# Designing a minibinder for a Rieske protein

The target is a Rieske (2Fe-2S) protein from Phycisphaerae.

Target sequence: MAWTSLCELNELNEGEGKYVEIGGFKLALFLHQGAVYTMDNYCPHAGGNLAAGWVHEGCAVCPWHAWPFRLDNGELRDSPGCKVTTYKTRVFKMEGKPELVQAELPMY

Starting binder: SEEERAETRAKIARLLKEWPEFERRIKEYFARQEAELRAAGDEKGLRENAAQLKISLKEQREYYASALAKYRRMLQ

Predicted complex (target, then binder):
């Protein structure tokens, strides 16, 4: 596991997803109430594009079937046992530089 | 317990409020996809997009109906 820079924080918008592909990972990033979240992009239900969805009450909602996955753990809200992989995510700050969104990803 | 029943009622209320908004958002998503496919002249993609919209609405309806039925049974 290693911290990997995914994008600058200013590229994220509240309540919207952003797709990032890096090191063979296909990820959906979300900004919600000042916190950043990273999960696998493709909904385990039918492969919908989570980054193209929206955020609702702490969940990333897939635009295909509106299945709500919790941002904090990736679990489907109303039906335990269905889950999207999530990754530890942080904002990395250095004086005089843009803030970076980073996720802890398995080493290649 | 009464706490568990109150939580279940709140889940039902949440689902009923969400259902029409989420249906609208699904329709909006597929409308945006349609516009892009038309601009690209992708006739096969247009047919697939329309077919997927129908499936998406049916499955979303089934998800909500199933979740509501489950929670309503927990209150009986």

All the structures here are computed, and every verdict on binding is a prediction drawn from them rather than a measurement.

## Candidate 1: Y64Q

Q: Y64, on the binder's second helix, only grazes the target's R77. What happens when it becomes glutamine?

A: Predicted affinity rises, and Y64Q joins the baseline, the best design so far. Q64 has no lasting contact with the target, but the binder's A67 now rests against the target's D78. Removing the bulky ring may let this part of the helix settle closer.

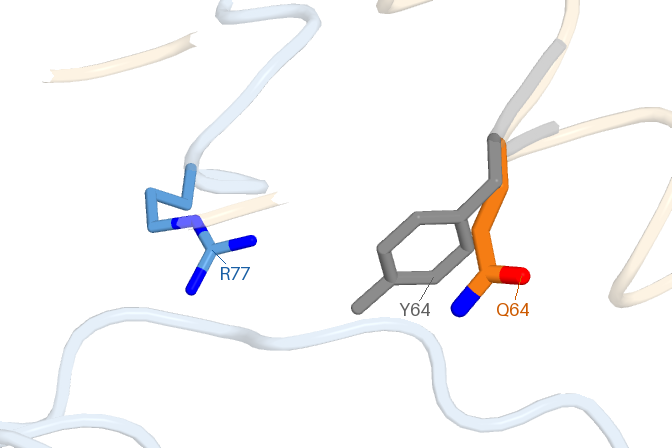
Y64Q near the target's R77, with the old side chain in gray, the new one in orange and target residues in blue. Each close-up shows one of several predicted models, with close polar atoms joined by dashes; the text follows the consensus of the predictions, so the two can differ.

## Candidate 2: F22Y and Q60Y

Q: The binder's F22, on helix 1, lies against the target's W54, H56, V61 and A66, while Q60, on helix 2, touches the target's H65. How do tyrosines fare at both positions?

A: The candidate is predicted to bind worse and is dropped. Y22 keeps its neighbors and forms a hydrogen bond to H56, while the binder's E18 loses its own bond to that histidine. Y60 moves from H65 to A66. The new hydroxyl at 22 may simply displace an existing partner, though either replacement could be responsible.

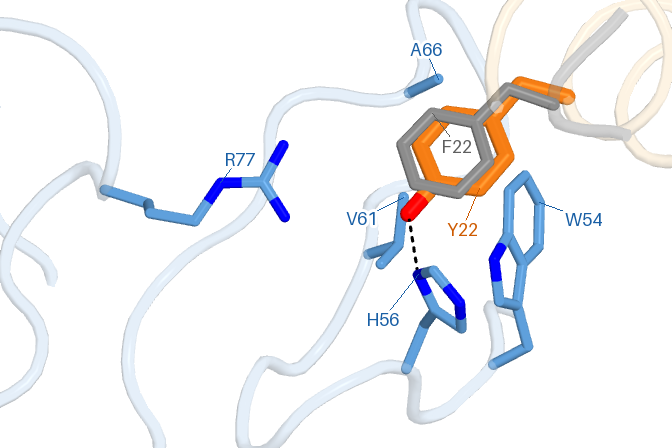
F22Y among the target's W54, H56, V61, A66 and R77.

## Candidate 3: Y29V

Q: Farther along helix 1, the binder's Y29 leans on the target's P63 and W64. What does valine do here?

A: Predicted affinity falls sharply, so the baseline stands. V29 still meets P63 but no longer reaches W64. Proline and tryptophan both offer ring surfaces that suit an aromatic partner, and a short, branched side chain probably cannot span the two.

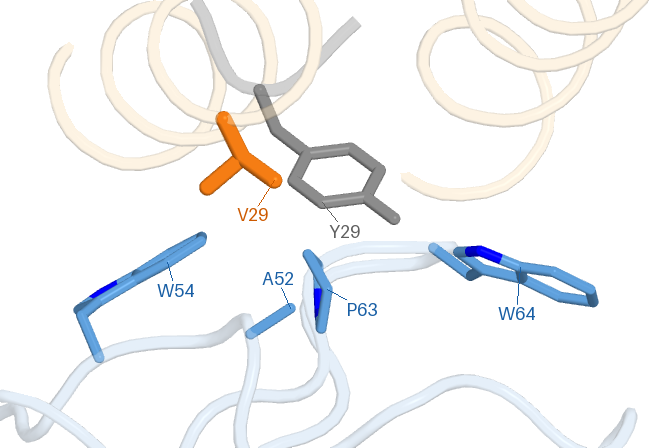
Y29V beside the target's A52, W54, P63 and W64.

## Candidate 4: R25Y and Y29D

Q: On helix 1, R25 lies along the target's W54, one turn from Y29 and its contacts with the target's P63 and W64. What if they become tyrosine and aspartate?

A: This pair comes out far behind in the prediction and is discarded. Y25 stays on W54, but D29 hardly reaches P63, and the binder's F30 and Q52 also lose W64. Given the valine result, a small charged group on this nonpolar patch is the likelier problem, although Y25 may contribute.

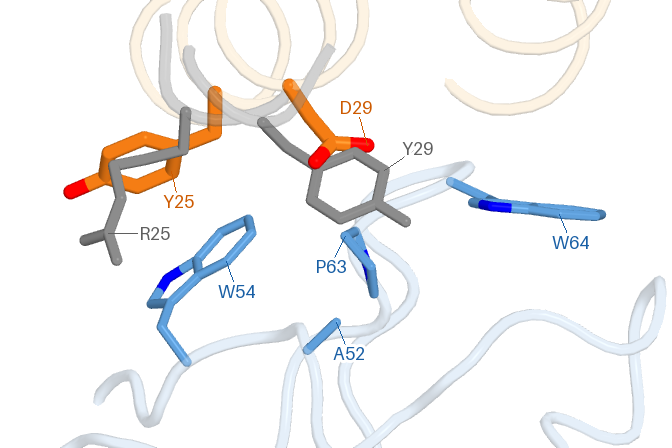
Y29D and R25Y with the target's A52, W54, P63 and W64.

## Candidate 5: R14E and F22L

Q: The binder's R14, on helix 1, forms a salt bridge with the target's D78 and lies against its like-charged R77. F22 covers the target's W54, H56, V61 and A66. What follows from glutamate at 14 and leucine at 22?

A: By the model, this candidate is much less likely to bind, and it goes no further. Its placement on the target is too uncertain for contacts to be read. An acid near D78 and a smaller side chain at 22 are both plausible liabilities.

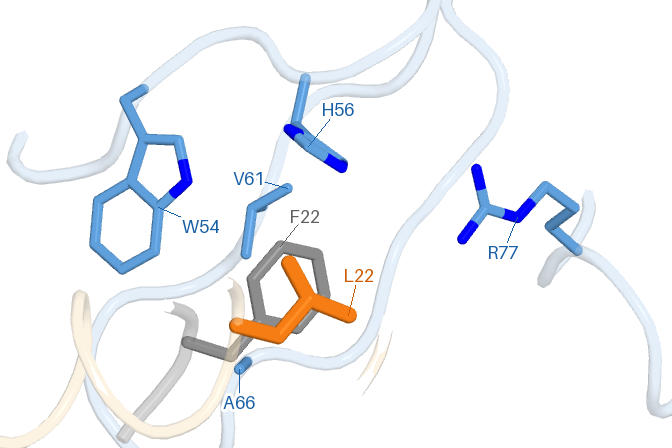
F22L with the target's W54, H56, V61, A66 and R77.

## Candidate 6: R14T

Q: What if only the binder's R14, with its contacts to the target's R77 and D78, is replaced, this time by threonine?

A: Predicted affinity is about the same, and the baseline keeps arginine. T14 gives up both contacts and just brushes the target's E57. The salt bridge therefore looks dispensable, perhaps because attraction to D78 was offset by repulsion from R77.

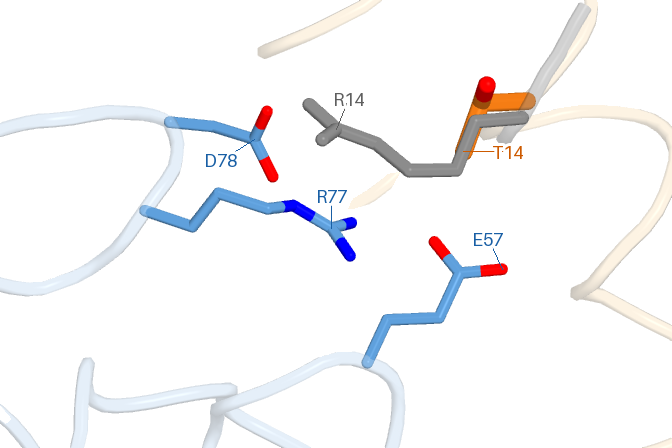
R14T near the target's E57, R77 and D78.

## Candidate 7: E18Q and I26L

Q: On helix 1, E18 hydrogen-bonds to the target's H56 and forms a salt bridge with its R77, while I26 sits against the target's H65 and A66. How do the similar residues glutamine and leucine compare?

A: Predicted affinity is lower, and neither is kept. L26 retains its contacts and adds the target's W64, but Q18 makes only glancing contact with H56 and R77. A neutral amide cannot form a salt bridge, which suggests the charge at 18 matters, though I26L is not tested separately.

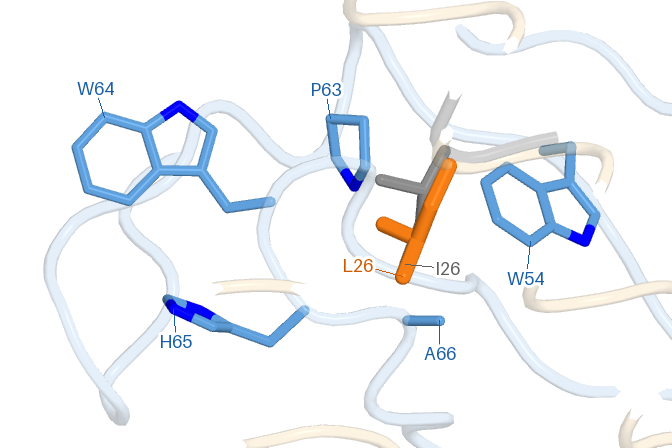
I26L beside the target's W54, P63, W64, H65 and A66.

## Candidate 8: E18D and F22P

Q: The binder's E18 links the target's H56 and R77, and F22 fills the neighboring patch around the target's W54 and A66. What happens with aspartate and proline in their places?

A: The pair is predicted to bind far worse and is set aside. D18 still bonds to H56, but loses R77 and sits near the target's acidic E57. P22 keeps only a faint touch on A66, and the binder's R14 swings from D78 to E57. Proline removes the aromatic surface and tends to disrupt helices, probably compounding the shorter reach of aspartate.

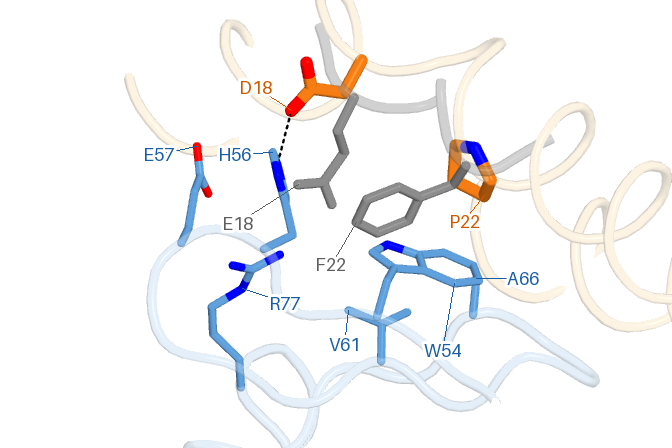
F22P and E18D among the target's W54, H56, E57, V61, A66 and R77.

## Candidate 9: E18A and Q52L

Q: Here the binder's E18, partner to the target's H56 and R77, becomes alanine. Q52, which touches the target's W64 from helix 2, becomes leucine. Where does the prediction land?

A: It lands far behind the baseline, which stays as it is. L52 still meets W64, but A18 has neither the hydrogen bond nor the salt bridge. On helix 2, Y63 loses a hydrogen bond to the target's D78, and A67 loses contact with it. The missing glutamate is a likely cause, though leucine's share is unknown.

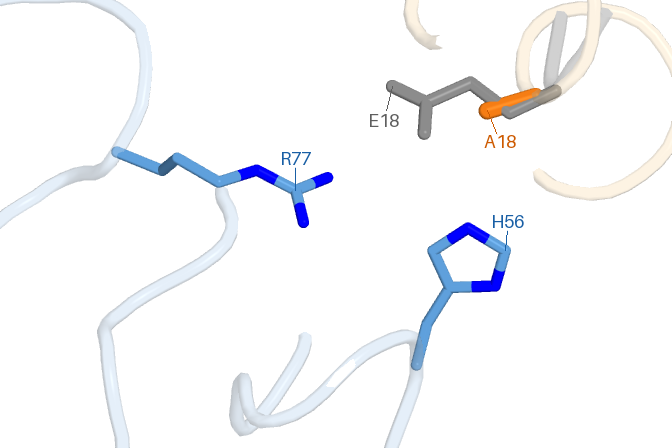
E18A facing the target's H56 and R77.

## Candidate 10: F22L

Q: What does leucine do on its own at the binder's F22, the ring that contacts the target's W54, H56, V61 and A66?

A: Predicted affinity falls, and phenylalanine stays. L22 touches only H56, so being nonpolar appears insufficient: this patch seems to need a broad, flat ring. The drop is smaller than in candidate 5, implying that R14E added to the cost there.

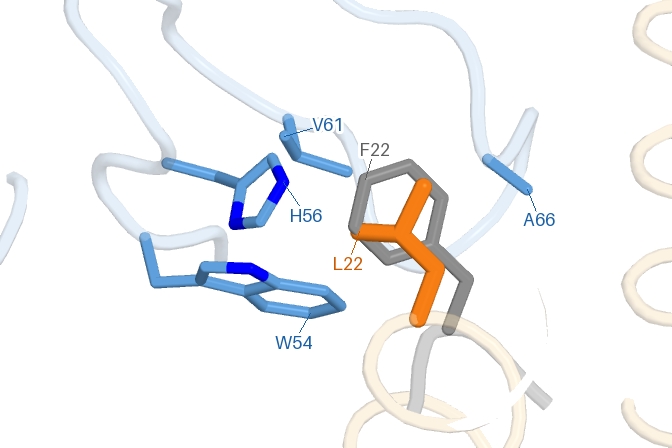
F22L against the target's W54, H56, V61 and A66.

## Candidate 11: R25Y and K70R

Q: The binder's R25 rests on the target's W54, and K70, near the end of helix 2, hydrogen-bonds to the backbone of the target's D78. How do tyrosine and arginine perform in these roles?

A: The model makes this candidate less likely to bind, so it is not adopted. Both new residues keep the original contacts, but the binder's F22 loses the target's V61, and A67 loses D78. These small shifts do not clearly explain the result or single out either replacement.

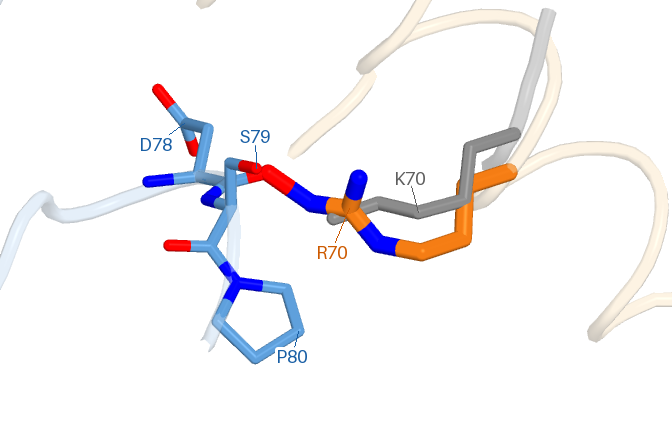
K70R near the target's D78, S79 and P80.

## Candidate 12: E21G and R25A

Q: On helix 1, E21 just skims the target's H56, and R25 lies on the target's W54. What comes of trimming them to glycine and alanine?

A: Predicted affinity is lower, leaving the baseline unchanged. G21 has no stable target contact, while A25 still touches W54. Glycine may loosen the helix, and alanine cannot offer tryptophan the long, charged side chain that arginine does. Either could account for the decline.

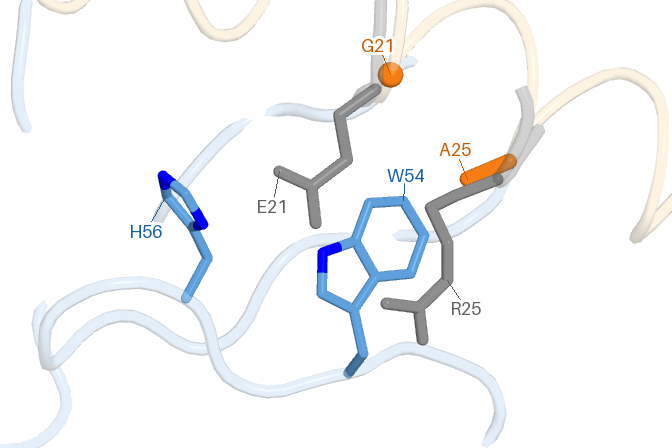
R25A and E21G beside the target's W54 and H56.

## Candidate 13: S56L and Y63L

Q: On helix 2, S56 hydrogen-bonds to the backbone of the target's W64. Y63 contacts the target's W67, P68 and L76 and bonds to its D78. What do two leucines do?

A: They come out behind in the prediction and are dropped. L56 nestles against the target's W64 and H65 but cannot make the side-chain hydrogen bond, and L63 keeps only W67. The binder's Y29 and F30 lose W64 too. The new nonpolar contact apparently fails to repay these losses.

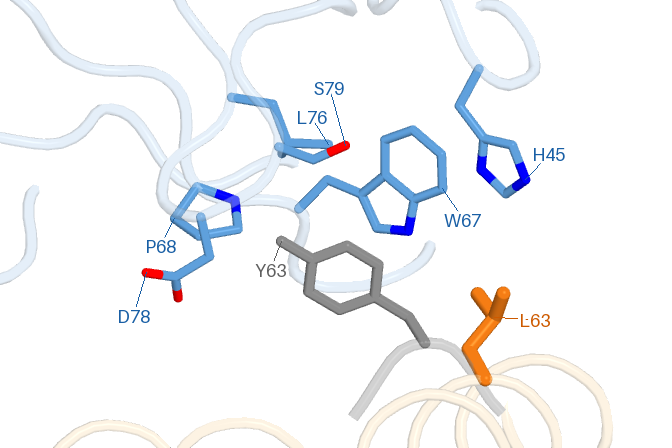
Y63L among the target's H45, W67, P68, L76, D78 and S79.

## Candidate 14: Q60N and Y71L

Q: The binder's Q60 touches the target's H65, and Y71, late in helix 2, both leans on and hydrogen-bonds to the target's D78. What is the effect of asparagine and leucine?

A: Predicted affinity hardly moves, and the baseline is retained. N60 only brushes the target's H65 and A66, while L71 has no persistent contact. Unless the replacements offset each other, neither original side chain seems to contribute much.

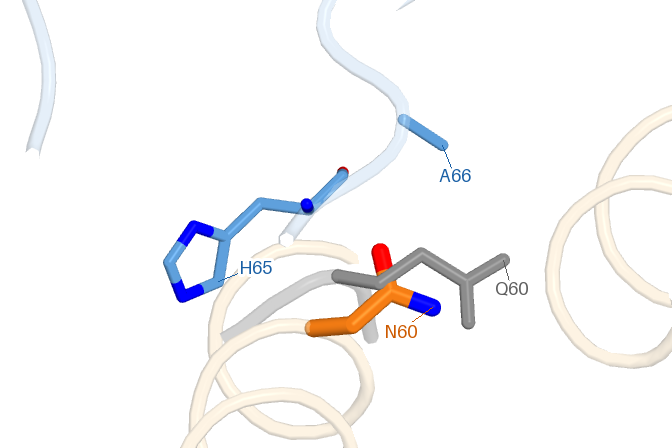
Q60N next to the target's H65 and A66.

## Candidate 15: S56N and Q60M

Q: The binder's S56 bonds to the backbone of the target's W64, and Q60, a turn away, touches the target's H65. How do asparagine and methionine fare?

A: The pair is predicted to bind better, and both enter the baseline. N56 keeps the backbone bond, adds another to H65, and fits against both residues. M60 covers H65 and the target's A66. This closer fit seems to outweigh the loss of the binder's F30 and Q52 contacts with W64 and of Y63's bond to the target's D78. The credit cannot be divided between the replacements.

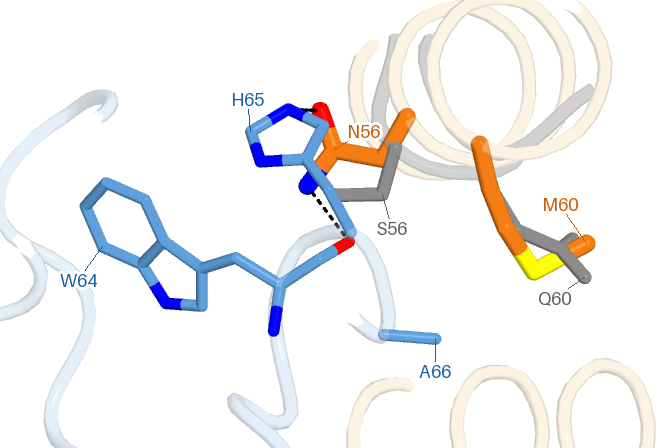
S56N and Q60M against the target's W64, H65 and A66.

## Candidate 16: E23R and A67L

Q: The binder's E23, on helix 1, has no regular target contact, while A67, on helix 2, rests on the target's D78. What happens with arginine at 23 and leucine at 67?

A: Predicted affinity rises, and both are carried forward. R23 also stays clear of the target, and L67 remains on D78. The binder's Y63 gains a hydrogen bond to the target's S79 while losing contact with its L76. Leucine may fill the space beside this loop more fully, but an indirect effect of R23 is also possible.

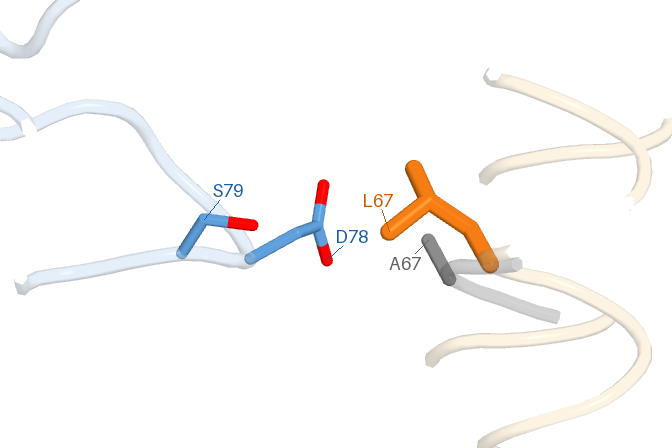
A67L beside the target's D78 and S79.

## Candidate 17: L15Y and F30T

Q: Two helix 1 residues make only marginal contact, L15 with the target's R77 and D78, and F30 with the target's P63. What if they become tyrosine and threonine?

A: The candidate is less likely to bind, by the model, and is discarded. Y15 hydrogen-bonds to D78, and T30 loses steady contact. Meanwhile the binder's L67 leaves D78, Y63 loses its bond to the target's S79, and N56 bonds to the target's H65 instead of the W64 backbone. Tyrosine may crowd the D78 loop, or threonine may weaken the helix.

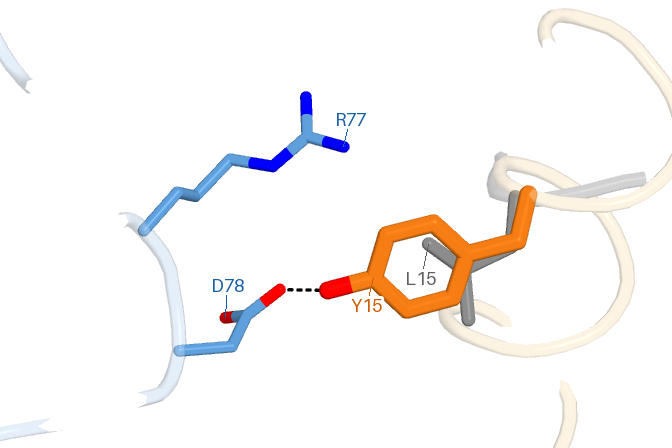
L15Y near the target's R77 and D78.

## Candidate 18: Y29M

Q: In the current baseline, the binder's Y29 touches the target's A52, P63 and W64. How does methionine, which is long, flexible and nonpolar, compare?

A: Predicted affinity is lower, so tyrosine remains. M29 holds on to P63 alone. As with valine and aspartate, W64 goes uncovered by this residue, suggesting that the ring's shape matters as well as its length.

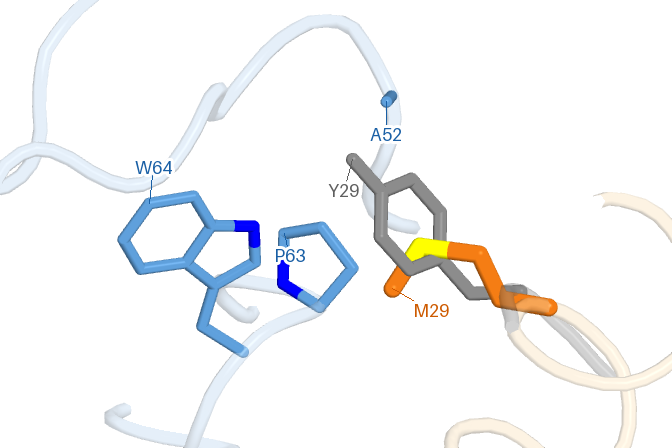
Y29M with the target's A52, P63 and W64.

## The final design

The best design is candidate 16, carrying E23R, S56N, Q60M, Y64Q and A67L. It is predicted to bind far better than the starting binder, with a confidently modeled interface.

Final sequence: SEEERAETRAKIARLLKEWPEFRRRIKEYFARQEAELRAAGDEKGLRENAAQLKINLKEMREYQASLLAKYRRMLQ

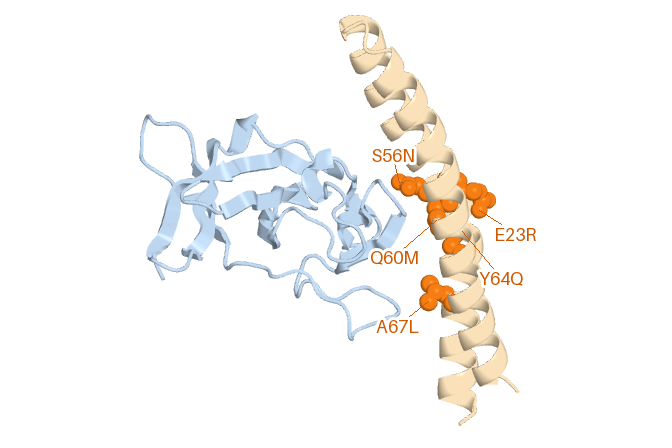
The final complex, with the target in pale blue, the binder in pale orange and side chains that differ from the start as orange spheres.

## What this target wants

On helix 1, the predictions favor aromatic rings: F22 over the target's W54, H56 and A66, and Y29 across its A52, P63 and W64. Single replacements give these the clearest support. Paired replacements also point to E18, a long acid reaching the target's H56 and R77, and more weakly to R25 on W54.

On helix 2, they favor a hydrogen-bonding N56 at the target's W64 backbone, together with a flexible, nonpolar M60 over its H65 and A66. Near the target's D78 and S79, the preferred combination is an aromatic Y63, glutamine instead of tyrosine at 64, and L67, which arrived together with R23. The binder's R14 and Y71 look more negotiable.

The predictions argue against nonaromatic residues at binder positions 22 and 29, a shorter or neutral residue at 18, and probably an acid at 14 or glycine and proline within helix 1. An added hydrogen bond is no guarantee either, since the candidates that gained one through tyrosine at 15 or 22 lost others and fell behind.